The target is the L-amino acid N-acyltransferase YncA, from Pseudomonadota.

Target sequence: MAGILNAIIAIGGTTAHREPFDAARIQREFIAPARGICCFVALDAGAVRGFQALEWSDPDWPGADRLPADWAFISTYVAPGRHRRGIGRDLFDRTRAAARAAGVRFIDACIRLENAGGLAFYDRMGFKEYRRGAQTVSRRLRL

Starting binder sequence: MIKFLMIMRQNVSPEEAERRLRAMGVEVDEVPEGEVGPVYIVIKEDGEDVEPYLFTDREEFLAKLAELMQ

Modelled complex:
Amino acid sequence: MAGILNAIIAIGGTTAHREPFDAARIQREFIAPARGICCFVALDAGAVRGFQALEWSDPDWPGADRLPADWAFISTYVAPGRHRRGIGRDLFDRTRAAARAAGVRFIDACIRLENAGGLAFYDRMGFKEYRRGAQTVSRRLRL
Amino acid sequence: MIKFLMIMRQNVSPEEAERRLRAMGVEVDEVPEGEVGPVYIVIKEDGEDVEPYLFTDREEFLAKLAELMQ
Repeated sequence: MAGILNAIIAIGGTTAHREPFDAARIQREFIAPARGICCFVALDAGAVRGFQALEWSDPDWPGADRLPADWAFISTYVAPGRHRRGIGRDLFDRTRAAARAAGVRFIDACIRLENAGGLAFYDRMGFKEYRRGAQTVSRRLRL
Repeated sequence: MIKFLMIMRQNVSPEEAERRLRAMGVEVDEVPEGEVGPVYIVIKEDGEDVEPYLFTDREEFLAKLAELMQ
């Protein structure tokens, strides 16, 4: 639990980084959140080696970059070290299956341009660029 | 060896959640009764051993998740 929670905090949204959270609050707010579809965690001898989370788009998103309601966005973290590329693929194979079963049309990945590993990862998973910002690129996978 | 812990949430009936898990190749022994609403799912995958658990009660789900993390 602590390893999963720490990974969620390190990669999670702005709220998770604004204030310290106790374990009870993390459990209430970040484990299986209301718009969450899935979160898969890879473990090696009890240590978290990576995770991947999928959430439905926010239909009330105020910005012009609001996604259609049947799209989901993806977050991926894989710890440095041996087997890193294999872990990412294993996580995504499972996430893709869950996304298809849930009726997701597109998976959206927003990747910082400086993140060469993330760019390469989503390219290998078949994502295609459809939008580019000043510091990020958005790629999507049709299901 | 790498093991996977899979956490899912679906806003469907438990029967529909079971159908979706079966579409993913996951067989489920116990399906709770209930109407359309949140269904919480924890799957522990250790090689070929796949242990799915379905809940309609968030506190029961969190308790099982804590047990599996030990």

All structures here, and every gain or loss in binding, are computed predictions that no measurement has confirmed.

The first mutant changes the binder's Lys3 to Met and Leu5 to Tyr, which is predicted to hurt binding. Both sit in the binder's first strand and keep their backbone hydrogen bonds to the target's Leu43 and Val41. Tyr5 adds contact with target Leu43, but farther along, binder Arg9 loses its hydrogen bond to target Ala32. The starting binder remains the working design.

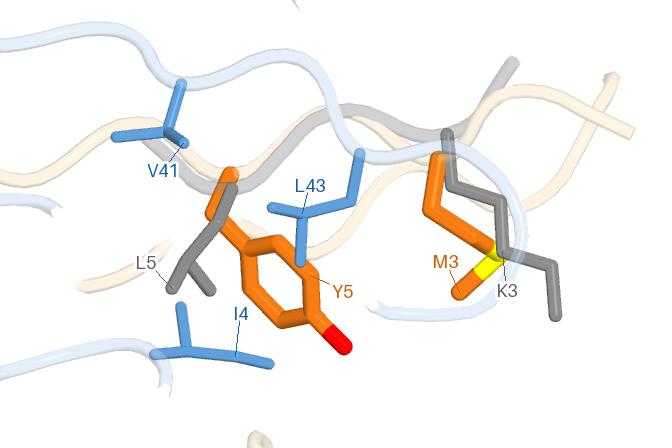
Lys3 to Met and Leu5 to Tyr beside target Ile4, Val41 and Leu43, with old side chains gray, new ones orange and target residues blue. Each close-up shows one of several predicted models, with close polar atoms joined by dashes; the text follows the consensus of the predictions, so the two can differ.

The mutant with Phe4 to Trp, Leu5 to Arg and Met69 to His is a weaker predicted binder than the working design. Trp4 keeps the phenylalanine's contacts and adds target Val41, while Arg5 reaches target Ile4 and Leu43. In the second helix, His69 gives up target Met1 but hydrogen-bonds to the backbone of target Ile4. Burying polar groups among these hydrophobic residues may cost more than the added contacts return.

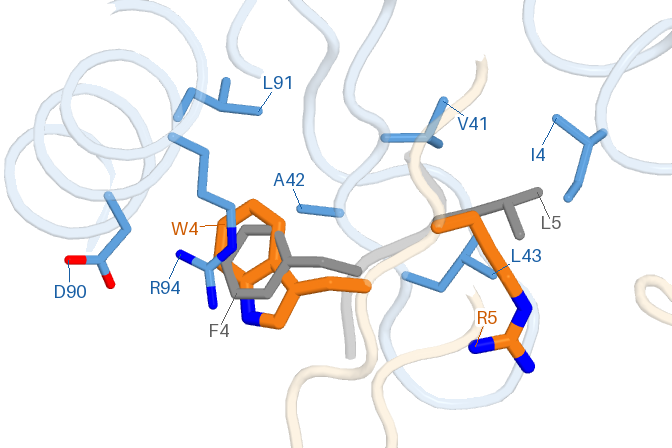
Phe4 to Trp and Leu5 to Arg among target Ile4, Val41, Ala42, Leu43, Asp90, Leu91 and Arg94.

With Ile2 to Glu and Met24 to Phe, predicted affinity stays about level. Glu2 replaces a loop contact against target Asp44 with a nearby like charge, and Phe24, in the first helix, does not hold the methionine's contacts with target Ala97, Ala98 and Ala101. Both look unfavorable, so the contacts leave the result unexplained. Neither change is kept.

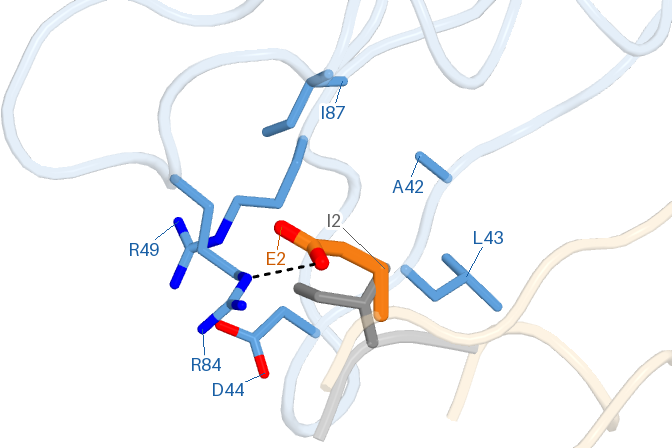
Ile2 to Glu near target Leu43, Asp44, Arg49 and Ile87.

Given Lys3 to His and Arg58 to Val, the binder is expected to hold the target less strongly than the working design does. His3 keeps its backbone bond and gains side-chain contact with target Leu43. The likelier cost lies in the second helix, where Arg58 hydrogen-bonds to the backbone of target Gln27, Arg28, Ile31 and Ala32. Valine is short, has no side-chain donor and only grazes target Gln27.

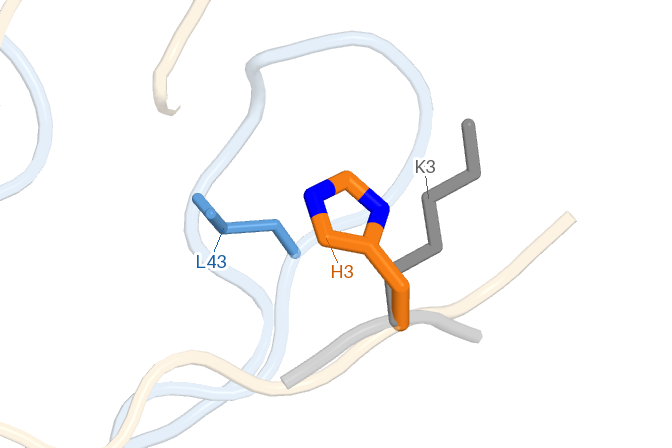
Lys3 to His beside target Leu43.

The Phe4 to Asp change is predicted to hurt binding severely. Phe4 projects from the first strand into a site formed by target Ala42, Asp90, Leu91 and Arg94, and with aspartate there the binder cannot be placed reliably. The loss probably comes from removing a large hydrophobic anchor and bringing a negative charge toward target Asp90.

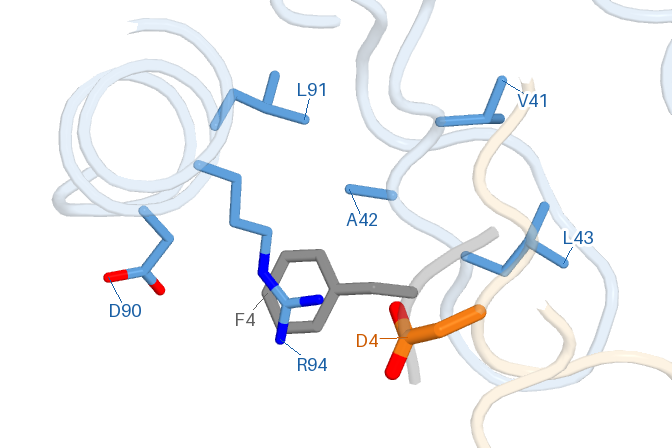
Phe4 to Asp with target Ala42, Asp90, Leu91 and Arg94.

Combining Arg20 to Pro with Met24 to Phe gives a weaker computed binder. Arg20 lies against target Ala101 and Ala102 and hydrogen-bonds to the backbone of the former, whereas proline hardly reaches the target and may distort the binder's first helix. Phe24 this time meets target Phe40, Arg94, Ala97 and Ala98. Since Phe24 also appears in a neutral mutant, proline is the stronger suspect.

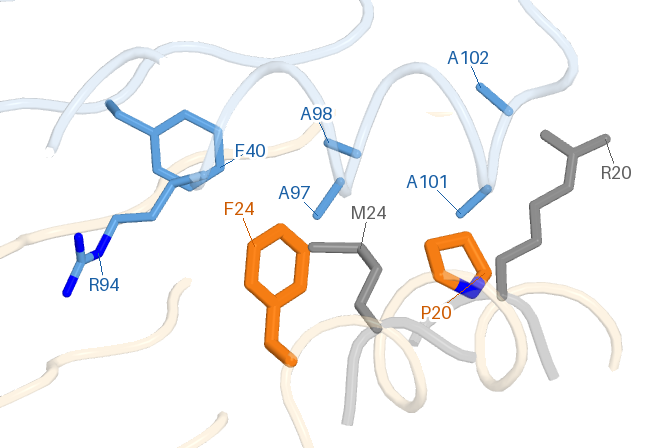
Arg20 to Pro and Met24 to Phe facing target Phe40, Arg94, Ala97, Ala98, Ala101 and Ala102.

For Arg20 to Gly with Met69 to Gln, predicted affinity falls sharply. The modelled complex is too uncertain to supply new contacts. Glycine removes the side chain that holds target Ala101 and Ala102, and glutamine puts a polar amide where methionine meets target Met1 and Ile4. Weakening both helices' contacts at once may account for the size of the loss.

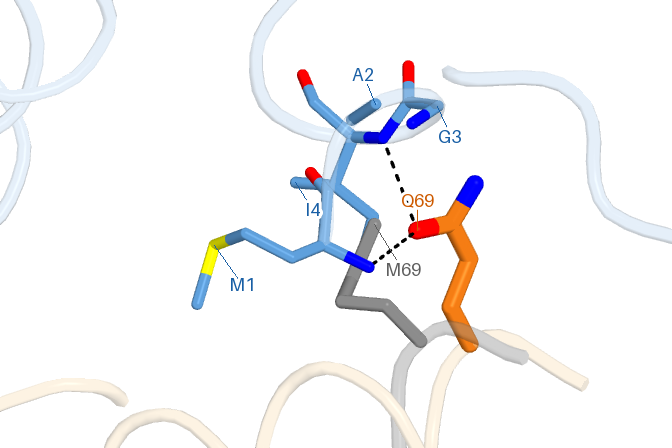
Met69 to Gln beside target Met1, Ala2, Gly3 and Ile4.

The mutant carrying Leu5 to Ala and Phe61 to Asn binds far less strongly in the prediction, and its position on the target is unresolved. Alanine could still make the backbone bond to target Val41, but asparagine cannot reproduce the broad nonpolar contact of Phe61 with target Ile31 and Ala32. Either change might also loosen the binder's own core.

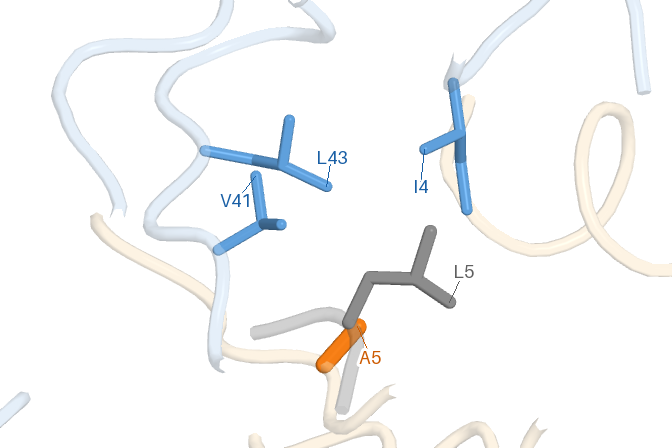
Leu5 to Ala near target Ile4, Val41 and Leu43.

Changing Glu45 to Gln and Ala66 to Glu is predicted to help binding. In the second strand, Gln45 turns a salt bridge with target Arg94 into a hydrogen bond. In the second helix, where alanine only brushes target Met1, the longer Glu66 rests against it and hydrogen-bonds to its backbone. That added reach is a plausible source of the gain, though neither change is tested alone. This mutant becomes the working design.

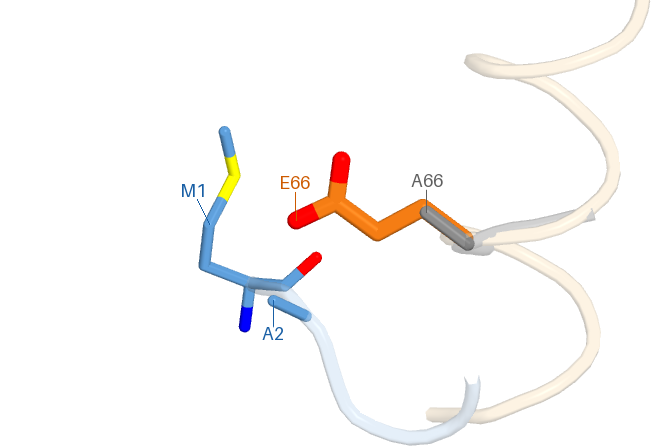
Ala66 to Glu beside target Met1 and Ala2, with the old binder overlaid on the new pose.

The Lys3 to Arg and Glu66 to Thr mutant is a stronger predicted binder than the working design. Arg3 retains its backbone bond to target Leu43 and adds side-chain contact there. Thr66 still touches target Met1 but drops the hydrogen bond, which therefore seems dispensable. The share of each change is unknown, and both are carried forward.

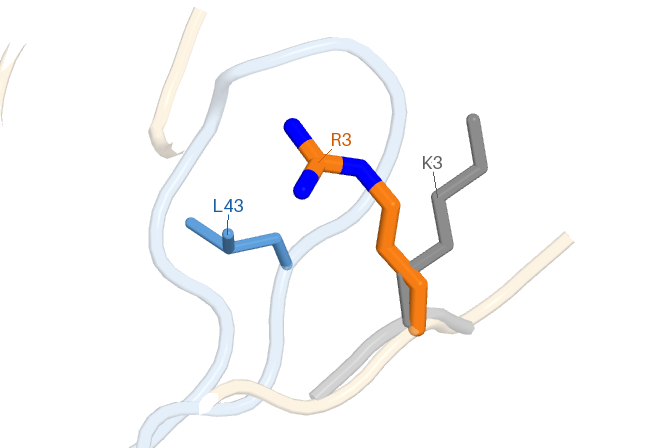
Lys3 to Arg next to target Leu43.

With Phe4 to Leu and Leu5 to Arg, computed affinity falls steeply. Leu4 still reaches target Ala42 and Arg94 but loses Asp90 and Leu91, suggesting that it fills the site less completely than the ring. Arg5 keeps the backbone bond to target Val41 while losing the contact that leucine now makes with target Leu43.

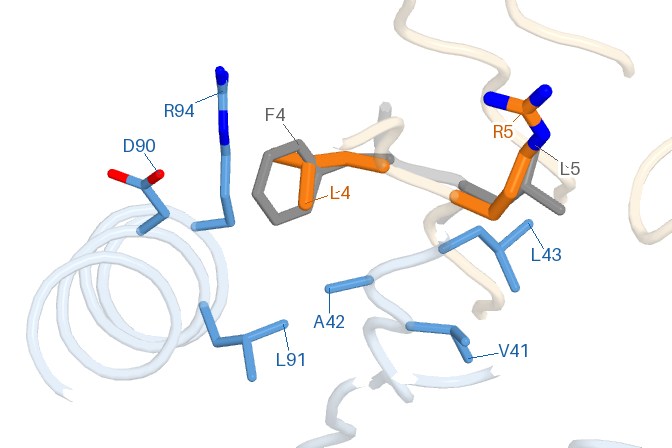
Phe4 to Leu and Leu5 to Arg with target Val41, Ala42, Leu43, Asp90, Leu91 and Arg94.

With Leu5 to Ile alone, the binder is expected to bind less strongly. Isoleucine makes the same backbone bond to target Val41 and the same contact with target Leu43, so the contacts do not explain the loss. The position may be sensitive to shape, since isoleucine branches closer to the backbone.

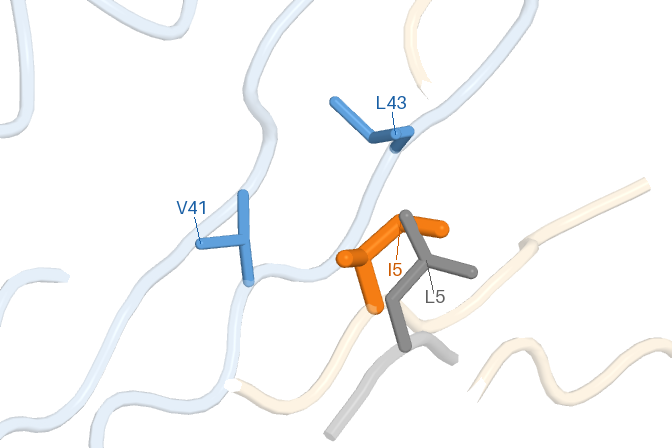
Leu5 to Ile beside target Val41 and Leu43.

The Met69 to Tyr change greatly hurts predicted binding. Tyr69 preserves the methionine's contacts with target Ile4 and Leu43 and adds a hydrogen bond to the backbone of target Gly46, while binder Arg3 loses side-chain contact with target Leu43. Little here accounts for so large a drop, although accommodating a hydroxyl in this nonpolar patch could be costly.

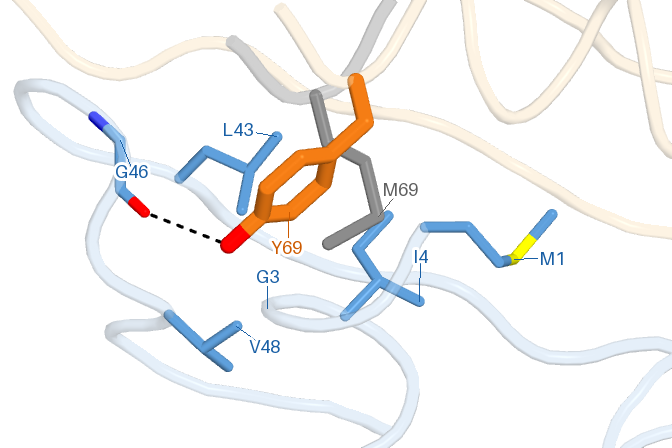
Met69 to Tyr among target Met1, Ile4, Leu43, Gly46 and Val48.

The Met6 to Gly mutant is a stronger computed binder and becomes the working design. Met6, midway along the first strand, leans on target Phe40, while glycine only skims target Cys39 and Phe40. Elsewhere, binder Arg9 regains its backbone bond with target Ile37, and binder Arg20 and Met24 regain contact with target Ala101 and Ala97. Removing bulk may let the binder settle closer, though those same contacts also return with Leu5 to Ile and cannot be the whole explanation.

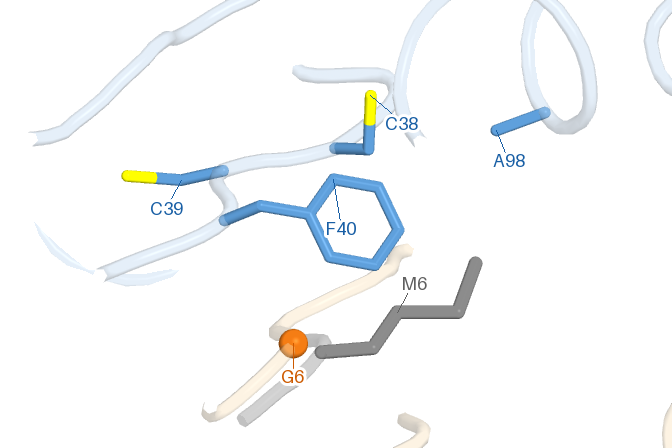
Met6 to Gly facing target Cys38, Cys39, Phe40 and Ala98.

For Phe4 to Met, Arg9 to Gly and Met24 to Thr together, predicted affinity falls a long way, and no dependable binding position emerges. The mutant gives up the ring beside target Leu91, the arginine lying along target Ala32, Pro33 and Ala34, and the long side chain covering target Ala97, Ala98 and Ala101. Any of these could contribute.

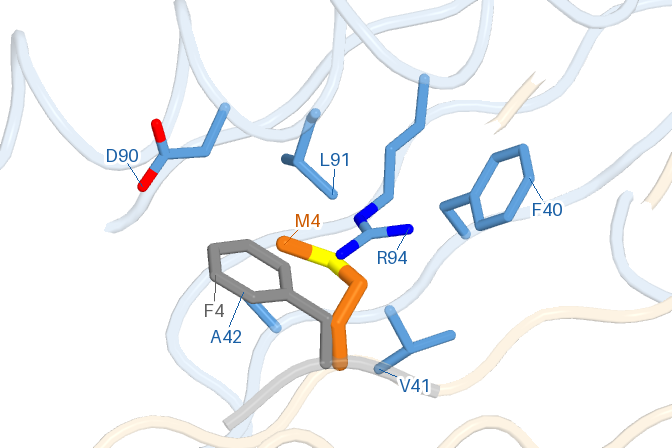
Phe4 to Met near target Ala42, Asp90, Leu91 and Arg94.

With Arg3 to Lys, Gln45 to Glu and Leu62 to Glu, the binder is predicted to bind more strongly, and all three changes enter the working design. Lys3 keeps only the backbone bond to target Leu43, while Glu45 restores the salt bridge to target Arg94 and lies against that residue. Glu62 leaves target Ile31 and just grazes target Gln27, and binder Gln10 gains a hydrogen bond to the backbone of target Ile37. The salt bridge may help, but reversing two changes from earlier improved mutants shows how uncertain individual credit is.

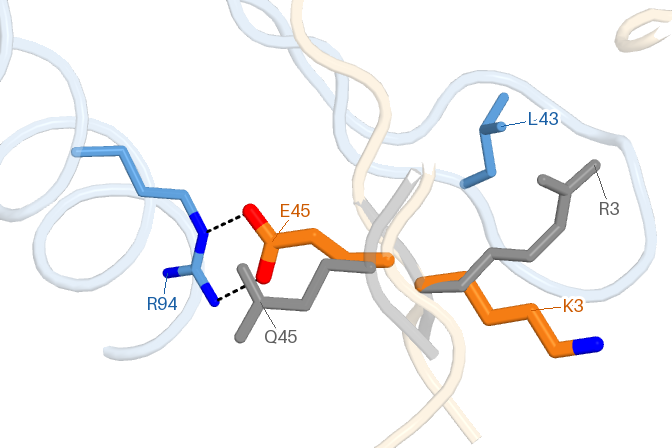
Arg3 to Lys and Gln45 to Glu with target Leu43 and Arg94.

Changing Leu5 to Lys and Tyr40 to Trp is expected to hurt binding badly. Lys5 keeps the backbone bond to target Val41 but brings a charge beside the target's hydrophobic Ile4 and Leu43. Trp40, in the second strand, loses the tyrosine's contact with target Ala32, and binder Arg9 lets go of target Ala32 and Pro33. The larger ring may unsettle the fit around that loop.

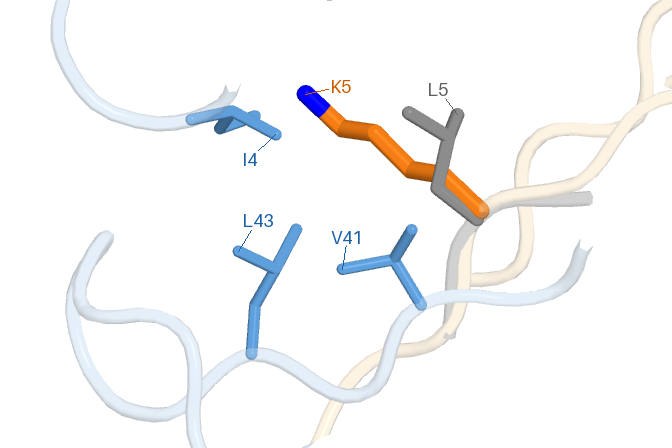
Leu5 to Lys beside target Ile4, Val41 and Leu43.

The mutant with Met1 to Ile and Met8 to Tyr is a much weaker predicted binder. Ile1 forms a backbone hydrogen bond to target Asp44, which the methionine scarcely contacts, and Tyr8 adds target Phe40 to the existing contact with Cys38. However, binder Arg9 and Gln10 lose their hydrogen bonds to target Ile37, and binder Arg20 loses its bond to target Ala101. The rigid ring may be wedging the surfaces apart.

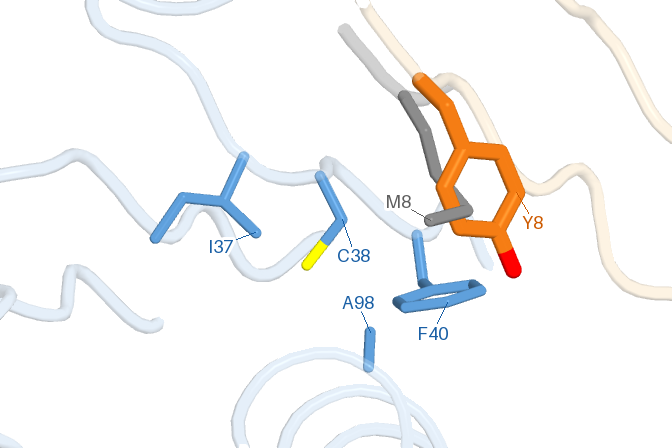
Met8 to Tyr among target Ile37, Cys38, Phe40 and Ala98.

For Met69 to Phe, predicted affinity stays about level, and methionine is retained. Phe69 keeps the contacts with target Met1 and Ile4 and adds target Leu5, while binder Leu65 loses target Met1. A ring evidently fits, which suggests that tyrosine's difficulty lies in its hydroxyl, although the two are tested in different working designs.

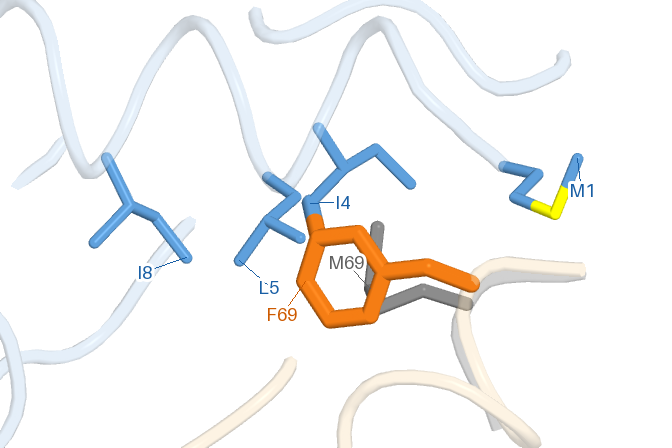
Met69 to Phe beside target Met1, Ile4, Leu5 and Ile8.

The best design overall differs from the start by Met6 to Gly, Leu62 to Glu and Ala66 to Thr. It is predicted to bind far better, with a confidently modelled interface.

Final binder sequence: MIKFLGIMRQNVSPEEAERRLRAMGVEVDEVPEGEVGPVYIVIKEDGEDVEPYLFTDREEFEAKLTELMQ

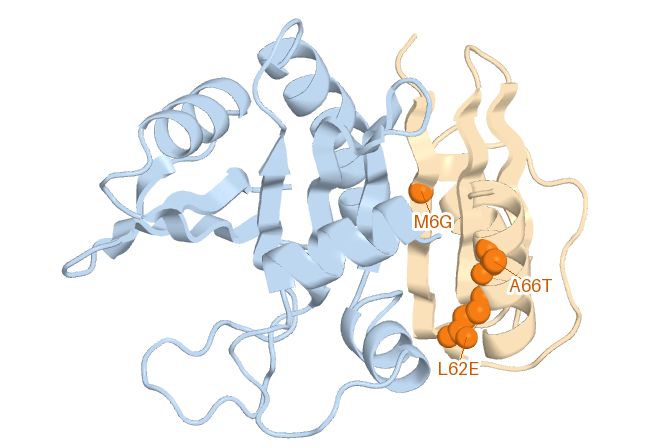
The whole final complex, with the target pale blue, the binder pale orange and side chains that differ from the start as orange spheres.

The predictions favor a binder whose first strand pairs through Lys3, Leu5, Ile7 and Arg9 with the backbone of target Leu43, Val41, Cys39 and Ile37. Along that strand they favor phenylalanine at position 4, against target Ala42, Asp90, Leu91 and Arg94, and leucine at position 5, where even isoleucine falls short. Glycine is preferred to methionine at position 6, and flexible methionine is the safer choice at position 8.

Around the strand, they favor keeping binder Arg9, Arg58 and Arg20, whose long side chains can donate hydrogen bonds to the target's backbone around Ala32 and at Ala101. Binder Met24 covers the target's alanine-rich helix, Tyr40 and Phe61 supply aromatic contact at target Ala32, and Glu45 complements target Arg94. Much of this rests on combined changes, as does the support for Glu62 and Thr66. Against target Met1 and Ile4, binder position 69 suits a nonpolar methionine or phenylalanine.

The predictions argue against an acid or a smaller side chain at binder position 4, charge at position 5, polar groups at position 69, and shortening the interface arginines. They also give no reason to favor extra contacts for their own sake, since several mutants that add them have weaker predicted binding.